# Tuning a nanobody against a Tissierellales acyl carrier protein

The starting design is a 113-residue nanobody (VHH) that sits against a helical face of an acyl carrier protein from Tissierellales. The structures here are models, so every effect on binding is a prediction too.

Target: MDKKEIVQSLKKIFSKYFNIDEEFKEENFDKALTGFFSFDYSDLVYLYILIEEIFNITIDGRQLREYRFNTVNGIVKVVMESMPI

Starting nanobody: QVQLVESGGGLVQPGRSLRLSCAASGYTISNYLMAWYRQAPGKQRELVASISSRGYTRYADSVKGRFTISRDNGKNTVYLQMNSLKPEDTAVYYCNVGLSDYWGQGTQVTVSS

Modelled complex:
């Protein structure tokens, strides 16, 4: 699964499960989920569950503690690193 | 193609209960995240509840404590138990799987005195 496919799936996740449409665009992909996107801790947990489920991956807890999961671009990298090739 | 058929809607008085069912055909839902959405006339479709394949549930703030999502993988069906219904719950209710763009006809829930 390439970056474009991951981004399209994330767009649908943000739209369907967080009601975020207009804000999901490339210029915002390095902005903090907990800032610009207004995510609280429960939103991050929910997103983590959605991503593991939808991409059929297991995300290392270290990646969550390193704040990599706090931007769209960070999530793209986490998903790419967690998928078998 | 996945087919999802919603049922169990109706006209009820405020404070009453309804149980919605979502029957899936075309494949097995046991490994997929399932969700209920609703759309009132002139409003955007909104997420009501979701349930992961492992049983993690999440609810919109407006329905917390009143609605319960559940799944019966043996019947390939998802349920929405709606208690203490309010006029504000009036909408067409849809179920959906994962990231599907398919939306069926839904089931109408009308809460009116």
């Amino acid at each position: 699964m390439d970056k474009k496919e991951i981004v399209q799936s994330l767009k649908k996740i943000f739209s369907k499960y967080f009601n975020i449409d207009e804000e999901f665009k490339e210029e915002n992909f390095d902005k903090a989920l907990t800032g610009f996107f207004s995510f609280d801790y429960s939103d991050l947990v929910y997103l983590y569950i959605l991503i593991e489920e939808i991409f059929n991956i297991t995300i290392d807890g270290r990646q969550l503690r390193e704040y990599r999961f706090n931007t769209v671009n960070g999530i793209v990298k986490v998903v790419m690193e967690s998928m078998p090739i | 193609q996945v087919q999802l058929v919603e049922s169990g809607g109706g006209l009820v008085q405020p404070g009453r209960s309804l149980r919605l069912s979502c029957a899936a055909s075309g494949y097995t839902i046991s490994n997929y995240l399932m969700a209920w959405y609703r759309q009132a006339p002139g409003k955007q479709r909104e997420l009501v509840a979701s349930i992961s394949s492992r049983g993690y549930t999440r609810y919109a703030d407006s329905v917390k404590g009143r609605f319960t999502i559940s799944r019966d993988n043996g019947k390939n069906t998802v349920y929405l138990q709606m208690n203490s219904l309010k006029p504000e719950d009036t909408a067409v209710y849809y179920c959906n799987v994962g990231l599907s763009d398919y939306w069926g006809q839904g089931t109408q829930v009308t809460v009116s005195s």

Numbering runs sequentially along each chain and follows no antibody scheme.

The nanobody's CDR2 lies along the target stretch from Ser42 to Glu53, while CDR3 covers the target's Ser9 to Tyr17 and reaches Ile54. CDR1 contributes Leu33 between them. The framework joins in as well, with Tyr37 against target Lys16 and Leu47 against target Tyr17.

Each trial changes the nanobody and is compared with the current lead, the best design up to that point.

## The CDR3 edge and the CDR2 loop

Trial 1 is S100K in CDR3, where Ser100 hydrogen-bonds through its backbone to target Lys16. The variant is a poorer predicted binder. The new lysine only grazes Lys16, and the neighbouring Asp101 loses its salt bridge to target Lys12, although the nanobody's Arg54 gains one to target Glu52. A positive charge is probably unwelcome near two target lysines.

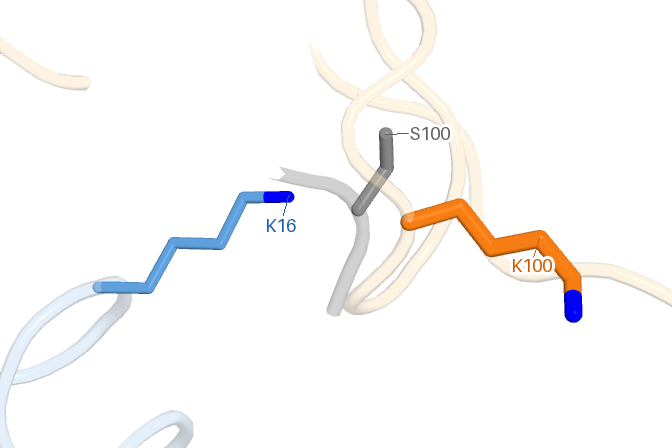
S100K beside target Lys16, with the old side chain in gray, the new one in orange and the target's residues in blue. Each close-up shows one of several predicted models, with close polar atoms joined by dashes; a bond that most other predictions lack is treated as absent in the text.

Trial 2, S52D, replaces a CDR2 serine that just brushes target Ile49 and Glu53. Predicted binding stays about level, and the change is not kept. Asp52 rests against Glu53, bringing like charges together. Meanwhile, the nanobody's Leu33 adds contacts with target Glu53 and Ile54, and its Arg54 pairs with target Glu52. Those gains may offset the repulsion.

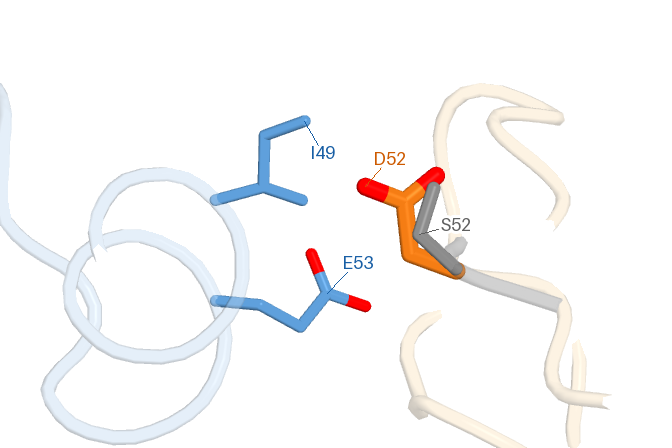
S52D with target Ile49 and Glu53.

Trial 3 tests Y56T at a CDR2 tyrosine that lies on target Ile49. The modelled interface deteriorates sharply, leaving no reliable pose to inspect. Threonine is likely too short to cover the hydrophobic surface that the ring does.

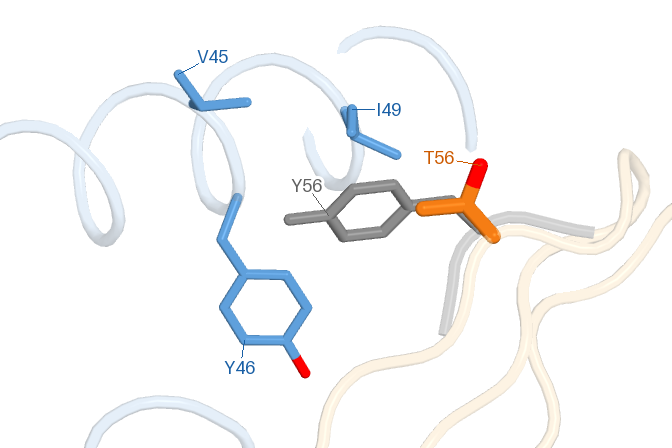
Y56T overlaid on the earlier design's pose, near target Val45, Tyr46 and Ile49.

## CDR1 and CDR2 along the Ser42 to Glu53 stretch

Trial 4 is L33M in CDR1, where the leucine contacts target Tyr17, Leu50 and Glu53. This is predicted to boost binding, and the variant becomes the current lead. Met33 keeps Tyr17 and Leu50 but no longer presses on Glu53, and the nanobody's Arg58 now also packs against target Asp43. A flexible, unbranched side chain may fit this hydrophobic patch more comfortably.

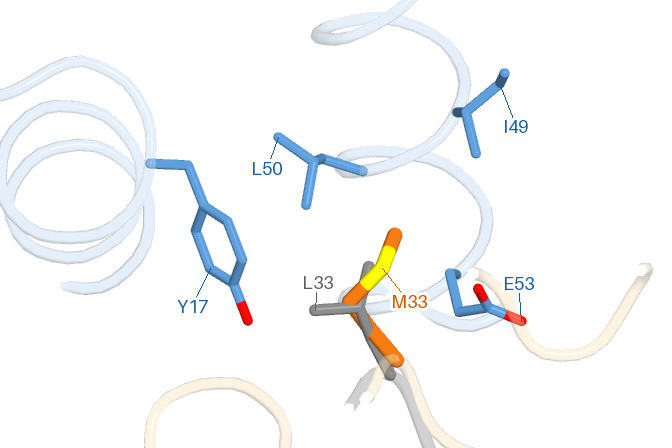
L33M among target Tyr17, Ile49, Leu50 and Glu53.

Trial 5, S52R, returns to the serine that skims target Ile49 and Glu53. The result is a much poorer predicted binder, with no dependable placement on the target. Arginine might seem a natural partner for Glu53, but the tolerance of the smaller aspartate suggests that room matters more than charge here.

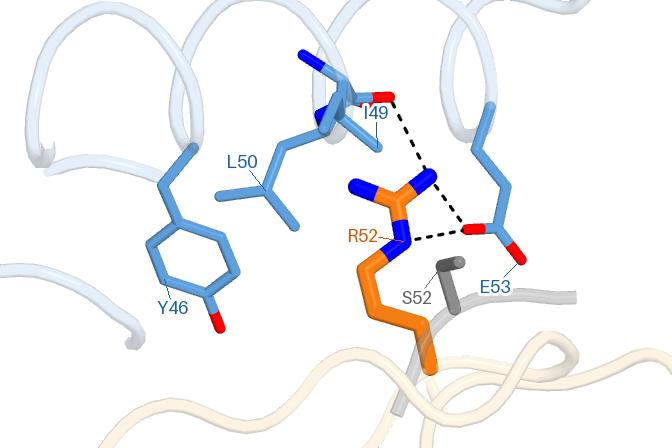
S52R with target Tyr46, Ile49, Leu50 and Glu53.

Trial 6 combines R58F+L99I. Arg58 in CDR2 hydrogen-bonds to the backbone of target Ser42, forms a salt bridge with Asp43 and packs against Asp43 and Tyr46. Leu99 in CDR3 nestles among target Ser9, Lys12, Ile13 and Ile54. The modelled interaction gets far weaker, and no trustworthy pose emerges. Phenylalanine cannot make the arginine's polar bonds, which is a plausible cause, but this trial cannot separate the two changes.

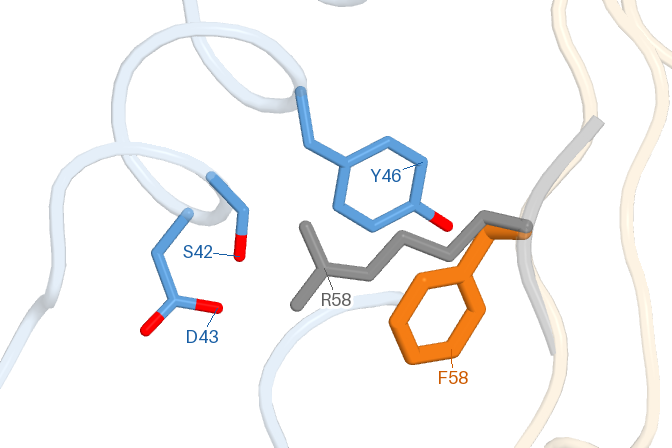
R58F overlaid on the earlier design's pose, with target Ser42, Asp43 and Tyr46.

Trial 7 makes R58Y alone, at the same arginine that holds target Ser42, Asp43 and Tyr46. It is predicted to diminish binding greatly, and the pose is again uncertain. Changing this position is therefore enough for a large loss, probably because even a ring with a hydroxyl cannot supply the charge that Asp43 pairs with.

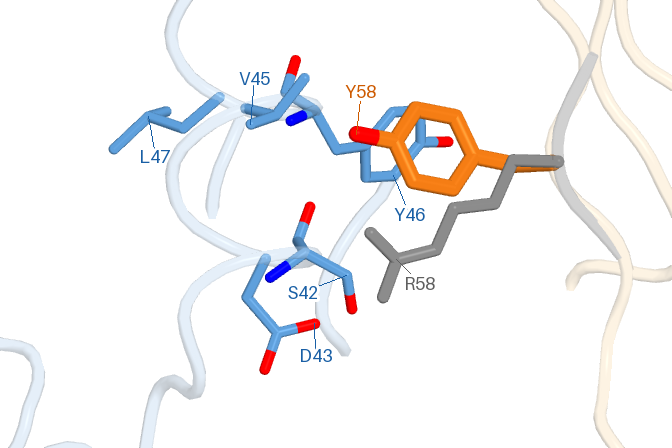
R58Y overlaid on the earlier design's pose, near target Ser42, Asp43, Val45, Tyr46 and Leu47.

Trial 8 is Y32K, at a CDR1 tyrosine with only a glancing contact to target Glu53. The modelled interface improves, and Lys32 joins Met33 in the current lead. The lysine is just as peripheral and forms no salt bridge, so the contacts do not explain the gain. A longer-range attraction to the target's glutamates is one possibility.

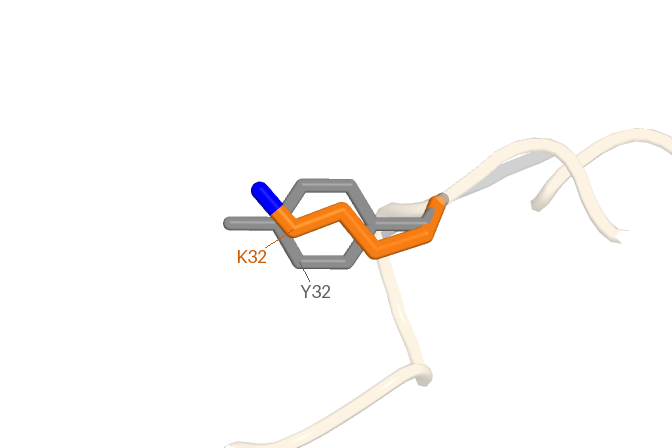
Y32K, with no target residue close enough to be drawn.

## CDR3 around Lys16 and Tyr17, with its CDR1 and CDR2 partners

Trial 9, G98A, adds a methyl group to a CDR3 glycine whose backbone hydrogen-bonds to target Tyr17. The modelled interaction becomes much weaker, with no convincing pose. Such a large response to a small addition suggests that the loop either has no spare room here or needs a backbone shape that glycine adopts most easily.

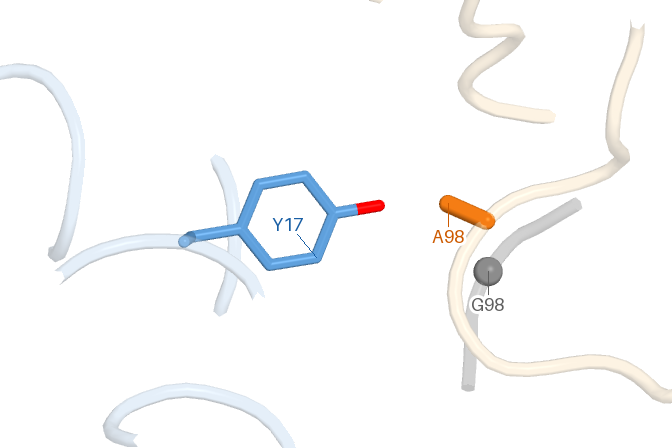
G98A next to target Tyr17.

Trial 10 pairs Y56W+L99I. Tyr56 lies on target Ile49, while Leu99 contacts target Ser9, Lys12, Ile13 and Ile54. The pair gives a better predicted binder, and both changes carry into the current lead. Trp56 spans target Tyr46 as well as Ile49, and Ile99 keeps the leucine's partners. The broader ring is an appealing explanation, but neither change is tested alone, so the credit stays shared. The result also makes R58F the likelier source of the loss in trial 6.

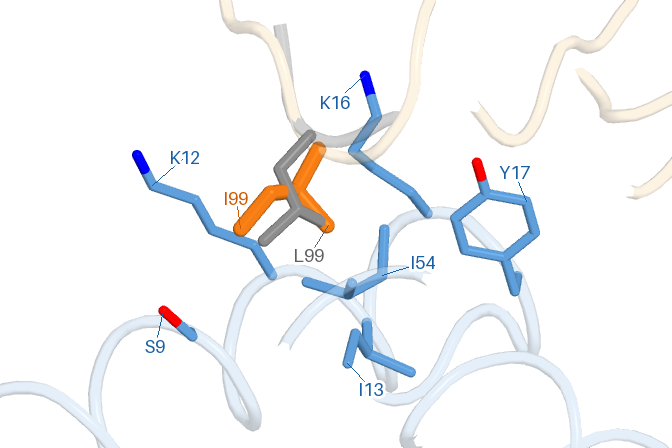
L99I among target Ser9, Lys12, Ile13, Lys16, Tyr17 and Ile54.

Trial 11 is N96F, at a CDR3 asparagine that hydrogen-bonds to target Lys16. The modelled interface deteriorates. Phe96 packs against the lysine instead, and the nanobody's Ser100 also loses its backbone bond to it. The charged tip of Lys16 seems better served by well-placed oxygen atoms than by a hydrophobic ring.

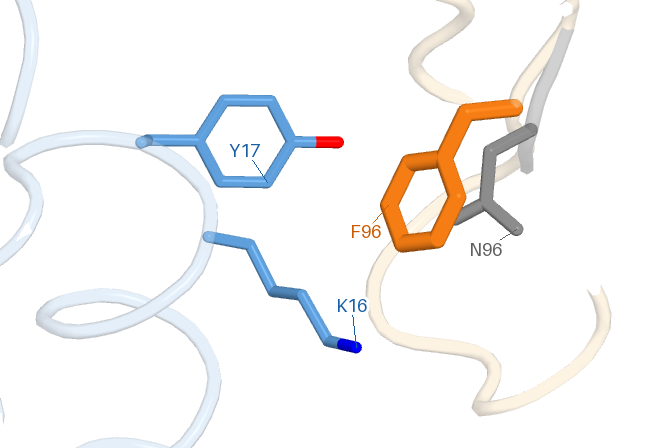
N96F with target Lys16 and Tyr17.

Trial 12 makes S52I+I99N. In the current lead, Ser52 rests against target Glu53, and Ile99 fills the patch formed by target Ser9, Lys12, Ile13 and Ile54. Together the changes are predicted to diminish binding severely, and the model finds no reliable pose. Isoleucine may crowd position 52, asparagine may be too polar for the target's two isoleucines, or both may contribute.

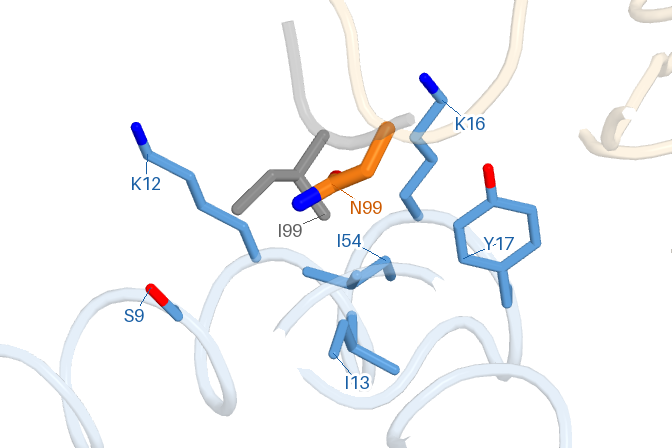
I99N with target Ser9, Lys12, Ile13, Lys16, Tyr17 and Ile54.

Trial 13, G98T, revisits the glycine whose backbone bonds to target Tyr17. This variant is a far poorer predicted binder and cannot be placed with confidence. Threonine's hydroxyl apparently does not make up for its branched bulk, in line with the alanine result.

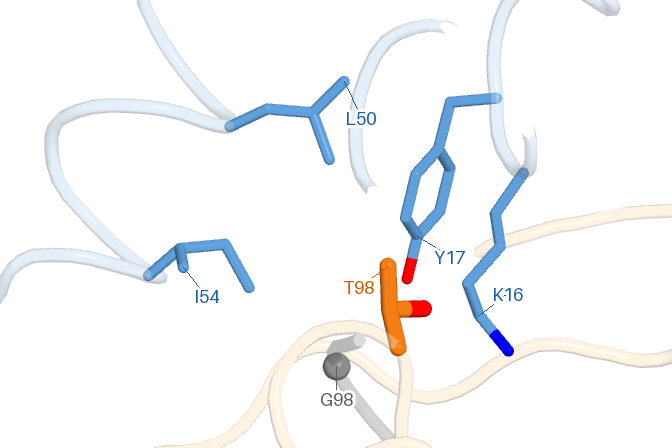
G98T overlaid on the earlier design's pose, near target Lys16, Tyr17, Leu50 and Ile54.

Trial 14 combines K32G+G98Y, changing the lysine that skims target Glu53 and the glycine bonded to target Tyr17. The modelled interaction gets drastically weaker, again without a credible pose. Given the alanine and threonine results, tyrosine at 98 could account for this, though the cost of removing Lys32 remains unknown.

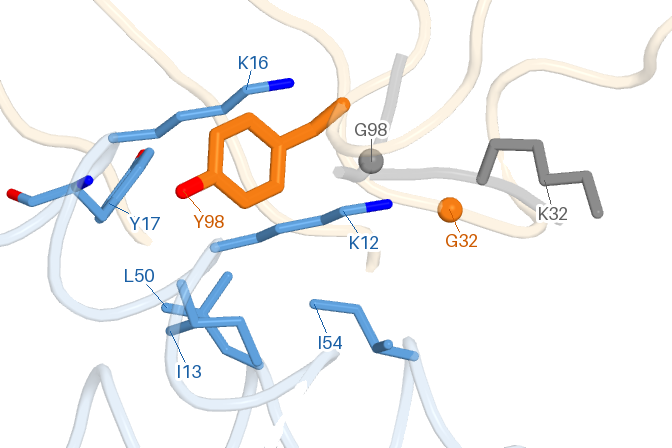
G98Y and K32G, with target Lys12, Ile13, Lys16, Tyr17, Leu50 and Ile54.

## CDR2 from Glu53 to Asp43, and the Lys16 contact

Trial 15 is S52F+S53D. Ser52 leans on target Glu53, and Ser53 hydrogen-bonds to that glutamate through both backbone and side chain. The modelled interface deteriorates badly. Phe52 reaches target Tyr46, Ile49 and Leu50, while Asp53 keeps the backbone bond but trades the side-chain bond for a like-charge encounter with Glu53. Elsewhere in the nanobody, Gly98 gains a backbone bond to target Lys16, and Arg58 loses its bond to target Ser42. Repulsion, a shift forced by the ring, or both may outweigh the added packing.

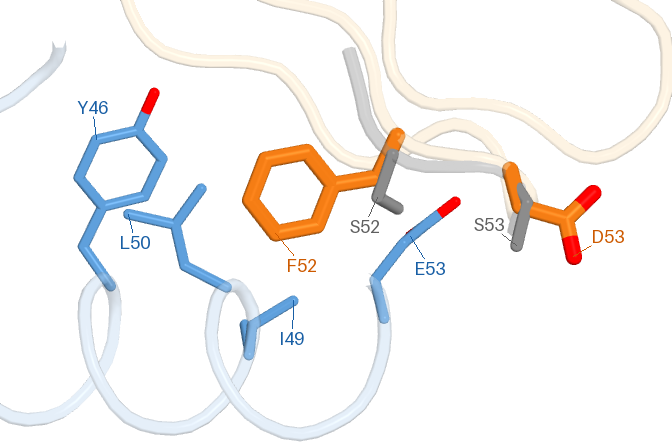
S52F and S53D with target Tyr46, Ile49, Leu50 and Glu53.

Trial 16 makes S53H alone, at the serine hydrogen-bonded to target Glu53. The modelled interaction gets weaker. His53 retains the hydrogen bonding and adds packing against the glutamate, so the contacts offer no clear explanation. Serine may simply make those bonds with less strain.

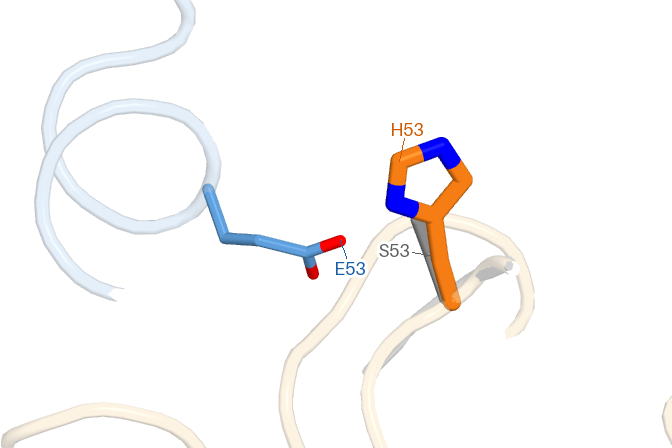
S53H beside target Glu53.

Trial 17, R58L, replaces the arginine that bonds to target Ser42 and Asp43 and lies against Tyr46. It is predicted to diminish binding substantially. Leu58 still touches Tyr46, but the hydrogen bond and salt bridge are gone. As with the aromatic replacements, the likely lesson is that packing cannot stand in for these polar contacts.

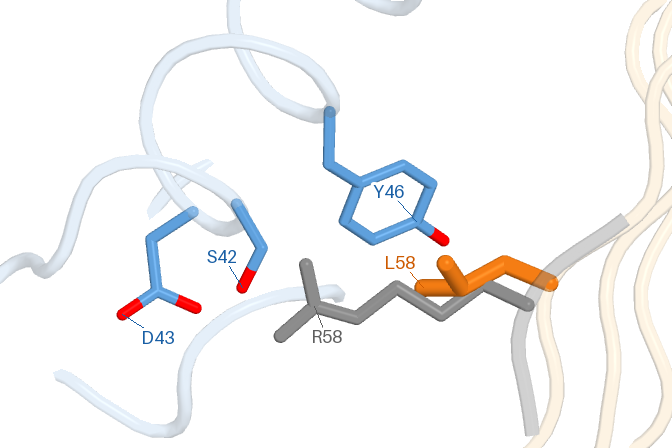
R58L with target Ser42, Asp43 and Tyr46.

Trial 18 is W56V+N96Q. Trp56 covers target Tyr46 and Ile49, and Asn96 hydrogen-bonds to target Lys16. The combination is a much poorer predicted binder. Val56 reaches only Ile49, Gln96 hardly meets Lys16, and the nanobody's Arg58 loses its bond to the target's Ser42 backbone. Valine is probably too small and glutamine may be too long, but their separate costs are unknown.

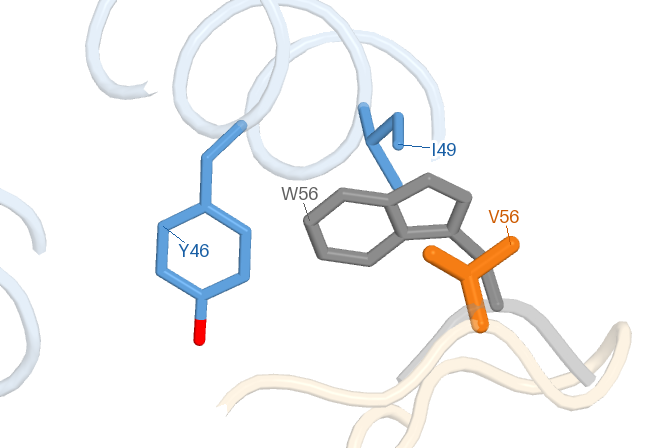
W56V with target Tyr46 and Ile49.

## The whole interface

The best design is the one from trial 10, carrying Y32K+L33M+Y56W+L99I. It is a far better predicted binder than the start, and its interface is modelled with confidence.

Final nanobody: QVQLVESGGGLVQPGRSLRLSCAASGYTISNKMMAWYRQAPGKQRELVASISSRGWTRYADSVKGRFTISRDNGKNTVYLQMNSLKPEDTAVYYCNVGISDYWGQGTQVTVSS

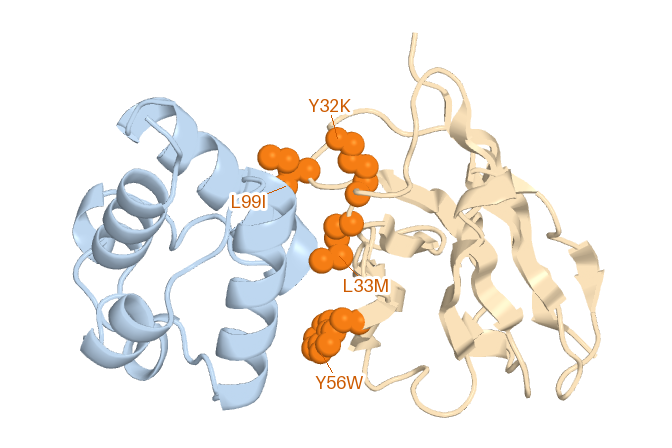
The final complex, with the target in pale blue, the nanobody in pale orange and the side chains that differ from the start as orange spheres.

## What this target wants from a binder

The predictions favor hydrophobic cover in three places: methionine at nanobody position 33 against target Tyr17 and Leu50, a large aromatic at 56 over target Tyr46 and Ile49, and leucine or isoleucine at 99 against target Ile13 and Ile54. They also prefer lysine to tyrosine at 32, for unclear reasons.

Around that packing, they favor precise polar contacts: the nanobody's Arg58 to target Ser42 and Asp43, Ser53 to target Glu53, and Asn96 and the Ser100 backbone to target Lys16. Position 98 appears to need glycine, and 52 a small side chain. The nanobody's Tyr37, Leu47, Ser50 and Asp101 also contact the target in the final model, but are never varied.

On these predictions, the things to avoid are any side chain at 98, bulk at 52 or 53, a small residue at 56, loss of the arginine at 58, a hydrophobic ring at 96 and a positive charge at 100.